A lone tryptophan, the only one in the target sequence, marked the site addressed on this acyltransferase from Pseudoprevotella muciniphila. It lay on a β-strand close to the target's N-terminal strand, where an 84-residue minibinder was modelled and then edited, each candidate being made from the best design so far. All structures and effects on binding were computed, and none was measured.

The target sequence was: MRCRIDYSGGLEIGQGTHIAWGTYIITHTHGYDHNNAPEPCPLRIGKNVFIGAKVIITPNVATIGDNAMIGTGSVVTKDVPENAVVAGNPARIIKYRELS

The starting binder was: SVFELIIRPLKNRPLKLNQTFISEFGKPFPIDLSKVKMSKSPKDKEKSIKDVLKNNKDVISVTVVESDEHPDFLDIYITFKDEQ

Predicted structure:
Amino acid sequence: MRCRIDYSGGLEIGQGTHIAWGTYIITHTHGYDHNNAPEPCPLRIGKNVFIGAKVIITPNVATIGDNAMIGTGSVVTKDVPENAVVAGNPARIIKYRELS
Amino acid sequence: SVFELIIRPLKNRPLKLNQTFISEFGKPFPIDLSKVKMSKSPKDKEKSIKDVLKNNKDVISVTVVESDEHPDFLDIYITFKDEQ
Repeated sequence: MRCRIDYSGGLEIGQGTHIAWGTYIITHTHGYDHNNAPEPCPLRIGKNVFIGAKVIITPNVATIGDNAMIGTGSVVTKDVPENAVVAGNPARIIKYRELS
Repeated sequence: SVFELIIRPLKNRPLKLNQTFISEFGKPFPIDLSKVKMSKSPKDKEKSIKDVLKNNKDVISVTVVESDEHPDFLDIYITFKDEQ
């Protein structure tokens, strides 16, 4: 199994963040024509995030906040707030974590 | 079994990867590439990654090539031994 992590569009991932197998993080797009040059879609993933297995983080997601959890098999198409637990395709907020 | 990590950096940017990856067998692969030198060529970057990972007994291979997507991109392939 593999992970594919695209830093070409700008990617920062905070300390303590874990990424499970089969996850793809995409930080560029070709618009509507695959012959176009890639356009950057920078992404910041915060600290202590858990990204489950077989997650796809699509272009145009700008932030995934600290302590977020992304459920296995999720397709993330929008920013994820800090402490949020998201799941599904497309991912939706299920609840918020408590940090204490 | 193997776990493959595929990374696409810009040639001219430092590689700031310091994360733990979890295999399908639950094995953690803590990988820190933050000390990889900002390289001028795929071969120099490949050598730097191999040096940084020299004490990781799970590493099978490291390959760095120019990406087919864009001349400013590299594709880094790191293959790890993965056990049930």

In the starting model, the binder's first strand paired through backbone hydrogen bonds with the target from Met1 to Ser8, and its second strand paired with target Ile19 and the tryptophan, Trp21. Further along the binder, Glu69, His70 and Phe73 met target loops.

The first candidate, F3Y in the binder's first strand, ranked far worse than the start. Binder Phe3 had rested against target Arg2, Cys3 and Trp21, and tyrosine kept these contacts while adding target Met1. No lost contact explained the result, although the new hydroxyl may have been costly to shield from water without a hydrogen-bonding partner.

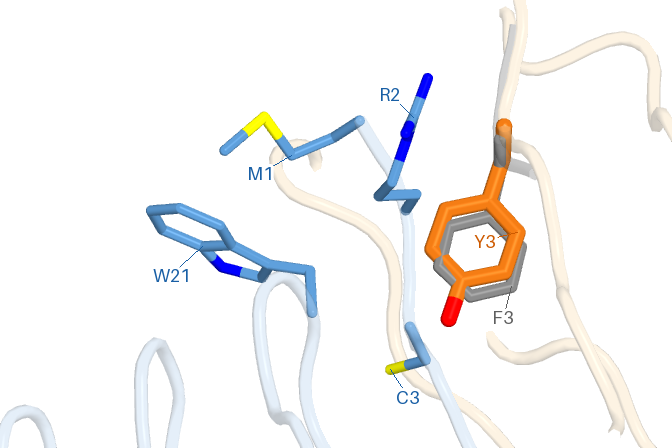
F3Y is shown with target Met1, Arg2, Cys3 and Trp21, with the old side chain in gray, the new one in orange and the target residues in blue. Only one of the repeated predictions is pictured each time, with dashes for its possible hydrogen bonds; a bond that most other predictions lack is treated as absent in the text.

The pair L10R and V36A came out ahead in the prediction and was carried forward. At the end of the first strand, binder Arg10 lay against target Ser8 as leucine had, but also formed a hydrogen bond to its backbone, which a leucine side chain cannot do. Binder loop position 36 made no lasting target contact in either form, while binder Glu69 gained a hydrogen bond to target His28. The new polar contacts offered a plausible reason, but neither edit was tested alone.

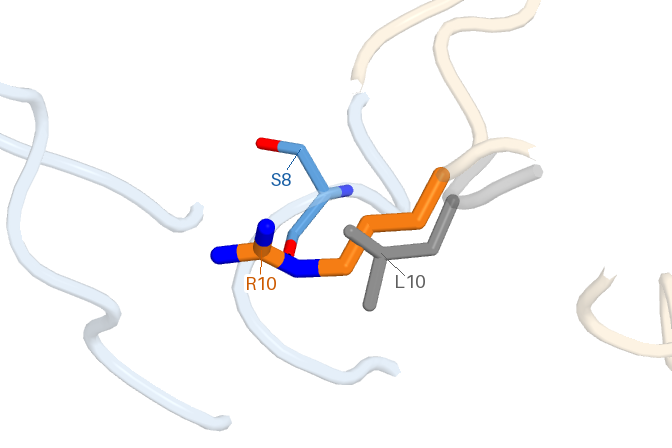
L10R is shown beside target Ser8.

With E69A, in a binder loop, the candidate ranked worse than the best design so far. The glutamate had leaned on target His28 and His30 and hydrogen-bonded to them, whereas alanine held no stable contact. A carboxylate is a natural partner for histidine, so its removal probably released this loop from the target.

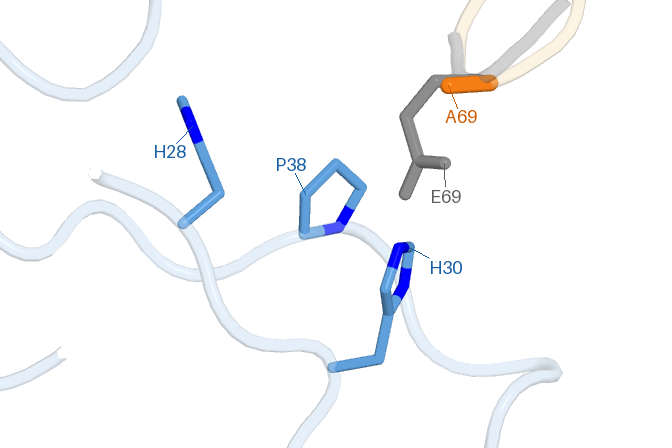
E69A is shown with target His28, His30 and Pro38.

Combining E4D and E24M made binding far less likely, by the model. In the first strand, binder Asp4 retained the salt bridge to target Arg2 and the backbone pairing with target Met1 and Cys3. Binder Met24, in a loop, touched target Met1 and Trp21 as glutamate had. The backbone hydrogen bond between binder Val2 and target Met1 disappeared, suggesting a frayed strand end, though the penalty could not be assigned to either edit.

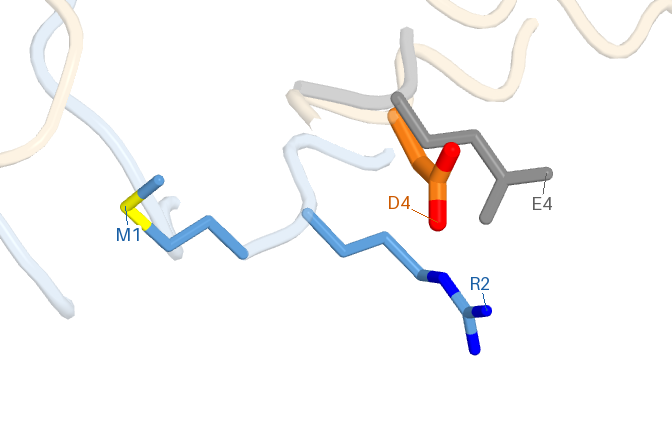
E4D is shown next to target Met1 and Arg2.

The second-strand edit T20K came out behind in the prediction. Lysine preserved the threonine's contact with target His18 and its backbone bond to target Ile19. Nearby, binder Ile22 lost its contact with His18, while binder Leu5 gained one with target Cys3. Threonine is β-branched and favors extended strands, so a long, flexible lysine may have supported this segment less well.

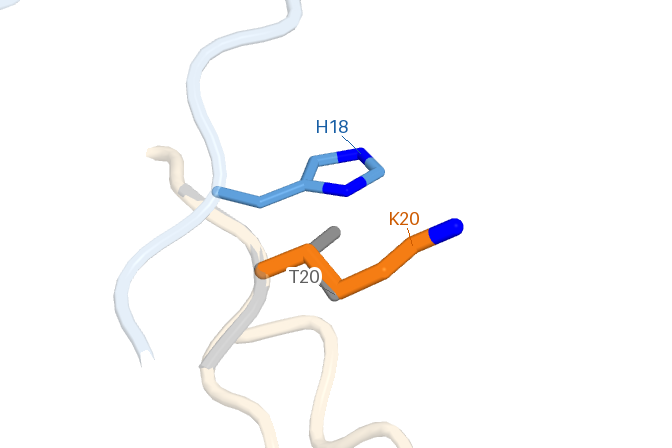
T20K is shown against target His18.

R13K left the ranking about where it was and was not kept. Neither arginine nor lysine at this binder loop position engaged the target consistently, and the positive charge was conserved.

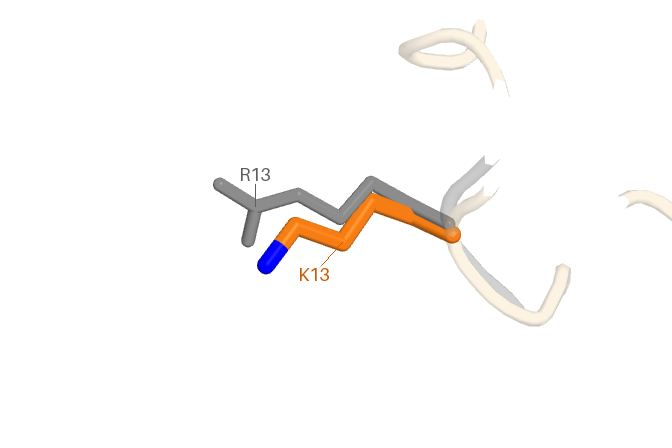
R13K is shown with no target residue near enough to be drawn.

The candidate carrying I22L, in the second strand, ranked about level with the best design so far, and isoleucine stayed. Leucine maintained the backbone bonds to target Ile19 and Trp21, covered target His18 and Ala20 as before, and also reached target Phe50. Either aliphatic isomer seemed adequate for this patch.

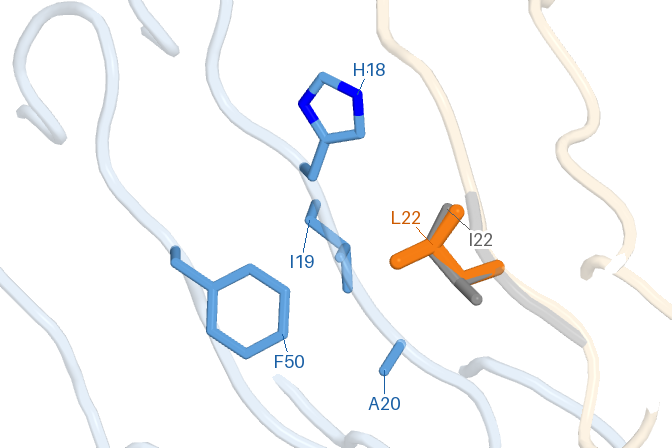
I22L is shown among target His18, Ile19, Ala20 and Phe50.

I7F, in the first strand, fell far behind in the prediction. Binder Ile7 had sat against target Tyr7, and phenylalanine touched target Ile5 as well. Around it, however, binder Arg8 parted from target Asp6, binder Arg10 no longer rested on target Ser8, and binder Leu15 left target Tyr7. The ring was probably too bulky to fit without displacing its neighbors.

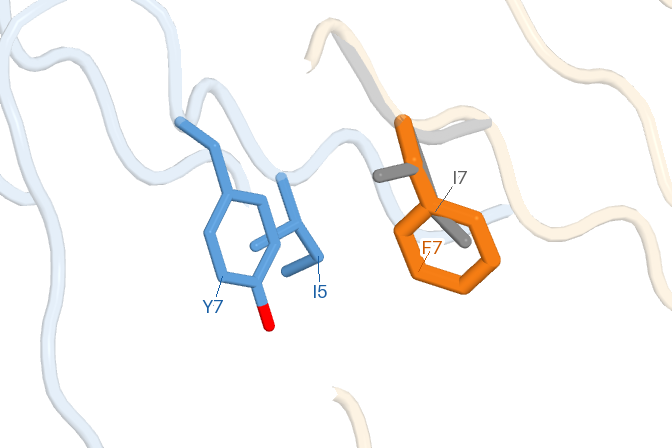
I7F is shown with target Ile5 and Tyr7.

By the model, the candidate with S23E was far less likely to bind. Binder Ser23, in the second strand, had only grazed target Trp21. Glutamate lay against target His18, hydrogen-bonded to it, and made backbone bonds to target Ile19 and Trp21, previously the partners of binder Ile22, which suggested a slip in strand register. Binder Phe3 and Leu5 gained contacts, but hydrogen bonds from binder Val2 to target Met1 and from binder Gln19 to target Ile13 were lost, as was the contact of binder Arg8 with target Asp6.

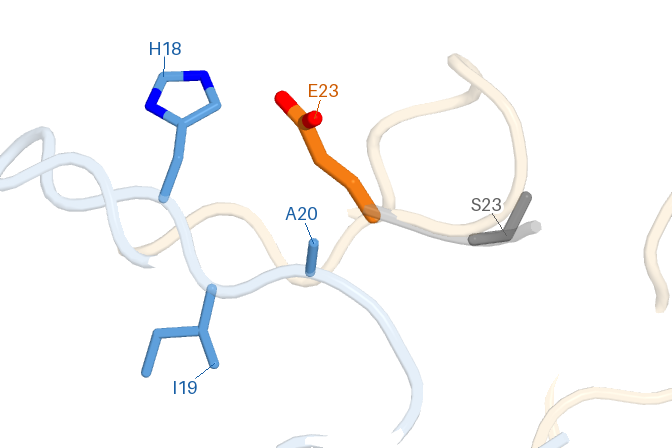
S23E is shown with target His18, Ile19 and Ala20, the old binder superimposed on the new pose.

F3V ranked worse than the best design so far. Valine touched target Met1 and Trp21 but no longer reached target Arg2 or Cys3. Binder Leu5 and Phe21 picked up contacts with Trp21, binder Glu24 lost its own, and the backbone bond of binder Val2 to Met1 broke. Together with the tyrosine result, this suggested that the position needed both the size and the wholly nonpolar ring of phenylalanine.

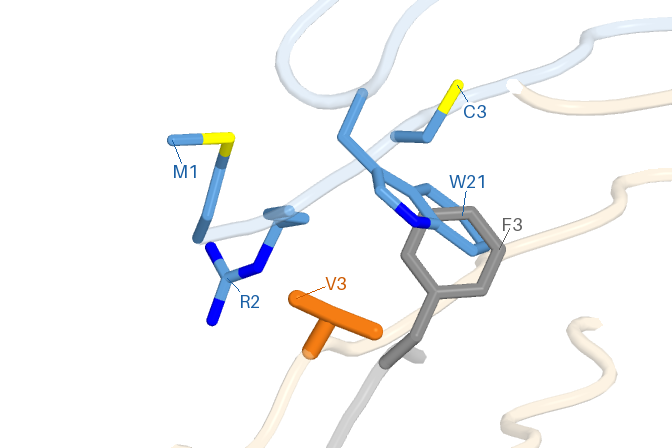
F3V is shown beside target Met1, Arg2, Cys3 and Trp21.

Together, T20S and E24D came out far behind in the prediction. Binder Ser20 still met target His18 and Ile19, binder Asp24 still met target Met1 and Trp21, and binder Phe3 added a contact with Met1. The contacts therefore did not account for the result. Lower strand propensity at position 20 or shorter reach at position 24 might have contributed, but the edits were not separated.

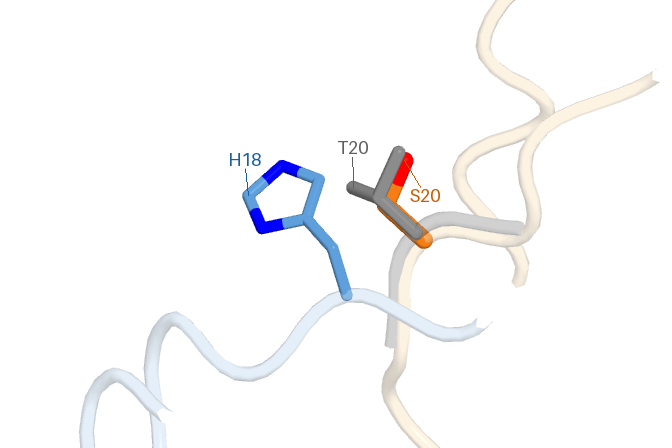
T20S is shown next to target His18.

The first-strand edit P9W made the candidate less likely to bind, by the model. Tryptophan, like proline, merely brushed target Tyr7, so the large ring bought no new interface. The contacts gave no clear reason for the decline.

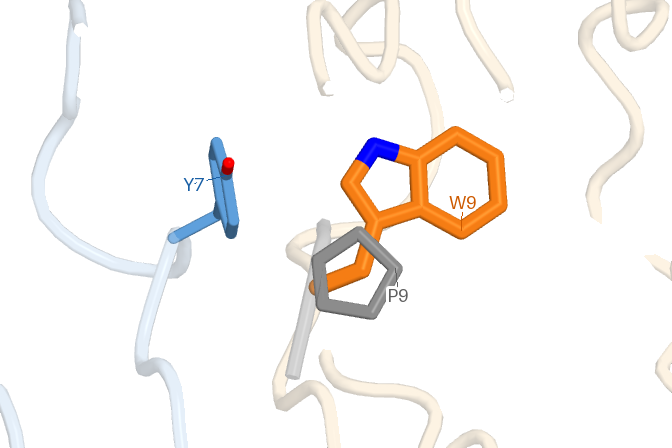
P9W is shown near target Tyr7.

A candidate combining L5E and I6V ranked far worse, and it could not be placed on the target with confidence. In the middle of the first strand, binder Leu5 had lightly touched target Cys3 and Ile5, while binder Ile6 had paired with their backbones and lain against target Arg2 and Arg4. A charge beside nonpolar residues, or reduced cover for the arginine stems, could have upset the pairing, but without a reliable structure both explanations remained conjecture.

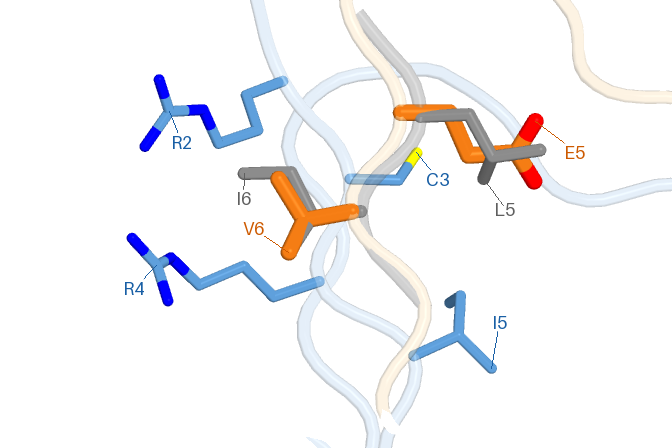
L5E and I6V are shown with target Arg2, Cys3, Arg4 and Ile5.

E69Q came out behind the best design so far in the prediction. Although glutamine is close to glutamate in size and can form hydrogen bonds, it failed to hold target His28 and His30. Since alanine had behaved similarly, the negative charge was the likely requirement at this binder position.

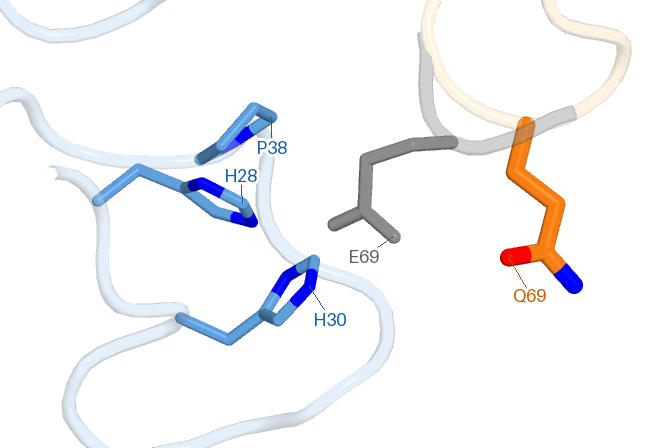
E69Q is shown beside target His28, His30 and Pro38.

Q19N, in the second strand, ranked better and became part of the best design so far. Binder Gln19 had hydrogen-bonded to the backbones of target Ile13 and Gly14. Asparagine gave up the bond to Ile13, while still resting against that residue and bonding to Gly14. The contacts alone did not explain the gain, though a shorter amide may have been easier to hold in place.

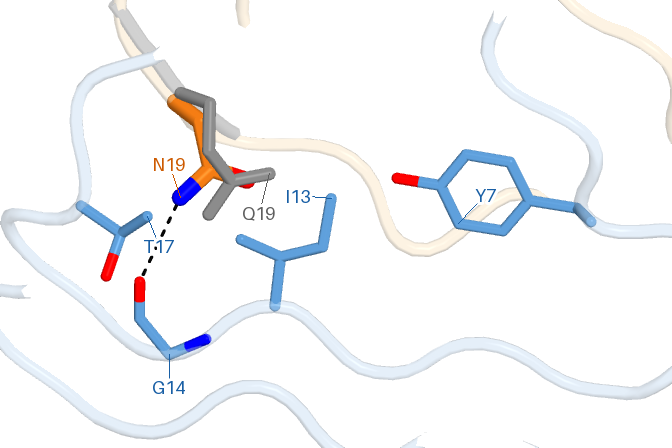
Q19N is shown among target Tyr7, Ile13, Gly14 and Thr17.

Made on this new background, I22L came out neither ahead nor behind to any clear degree and was not retained. Leucine again reproduced the isoleucine's contacts and extended to target Phe50, an addition that brought no evident predicted benefit.

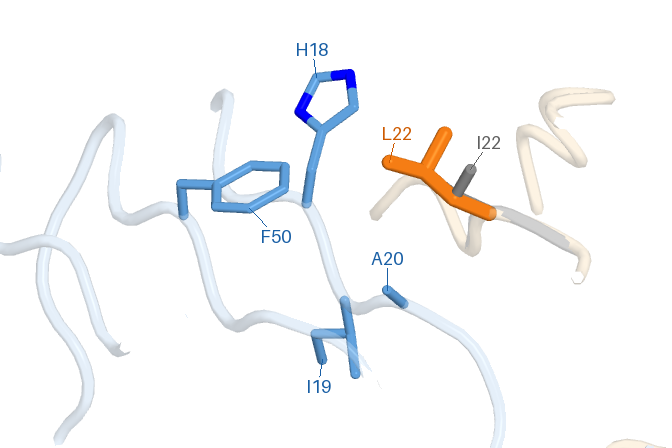
I22L is shown with target His18, Ile19, Ala20 and Phe50.

With P9V, the candidate was more likely to bind, by the model, and the edit was kept. Binder Pro9 had skimmed target Tyr7 and Ser8, and valine skimmed only Tyr7, so direct contact offered no explanation. Proline lacks a backbone NH and fits poorly in strands, whereas compact, β-branched valine suits them. Because tryptophan had ranked worse here, removing proline was apparently not enough, and the size or shape of its replacement probably mattered.

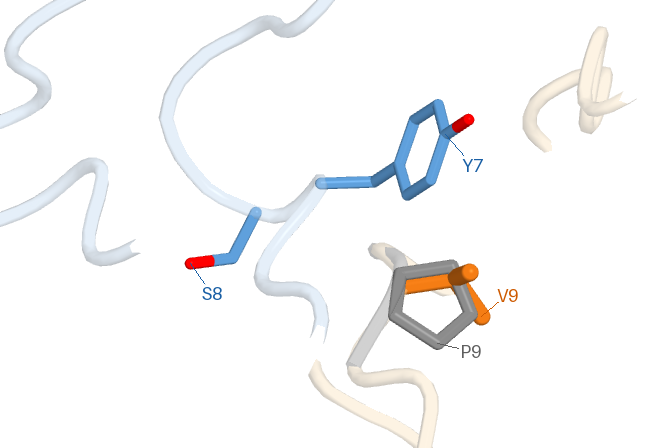
P9V is shown next to target Tyr7 and Ser8.

The best design overall carried L10R, V36A, Q19N and P9V. It ranked far better than the start, and its interface was predicted with confidence.

Its sequence was: SVFELIIRVRKNRPLKLNNTFISEFGKPFPIDLSKAKMSKSPKDKEKSIKDVLKNNKDVISVTVVESDEHPDFLDIYITFKDEQ

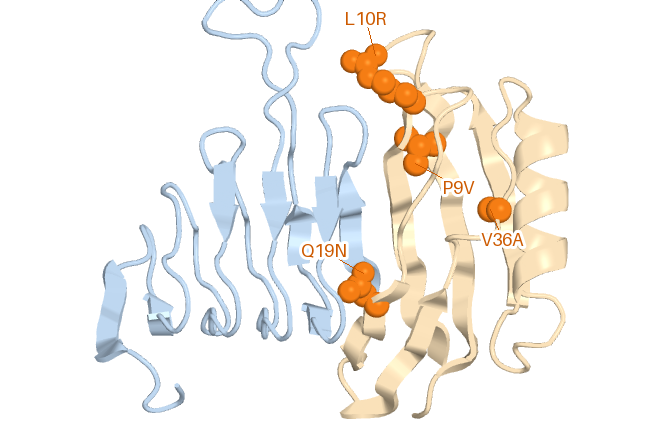
The whole final complex is shown with the target in pale blue, the binder in pale orange and the side chains that differ from the start as orange spheres.

Against this target, the predictions favored a binder that paired one strand with target Met1 to Ser8 and another with target Ile19 to Trp21, supported by closely fitted nonpolar side chains. On the binder, this meant phenylalanine at position 3 against target Trp21, isoleucine at 7 against target Tyr7, and isoleucine or leucine at 22 over target His18 and Ala20. Binder Phe21, which covered target Cys3, Ile5 and Ile19, was never varied. Valine at binder position 9 and threonine at 20, both suited to strands, fared best among the residues tried there.

Around these strands, the predictions favored asparagine at binder position 19, which in the final model bonded to the backbones of target Gly14 and Thr17, and glutamate at 69 facing target His28 and His30. Binder Arg10 beside target Ser8 was supported only through a paired edit, as was keeping binder Glu4, Leu5, Ile6 and Glu24. The predictions disfavored bulky rings at binder positions 7 and 9, tyrosine or valine at 3, a neutral residue at 69, and glutamate at 23. Added contacts did not help when they came at the expense of the existing strand pairing or the packing beside it.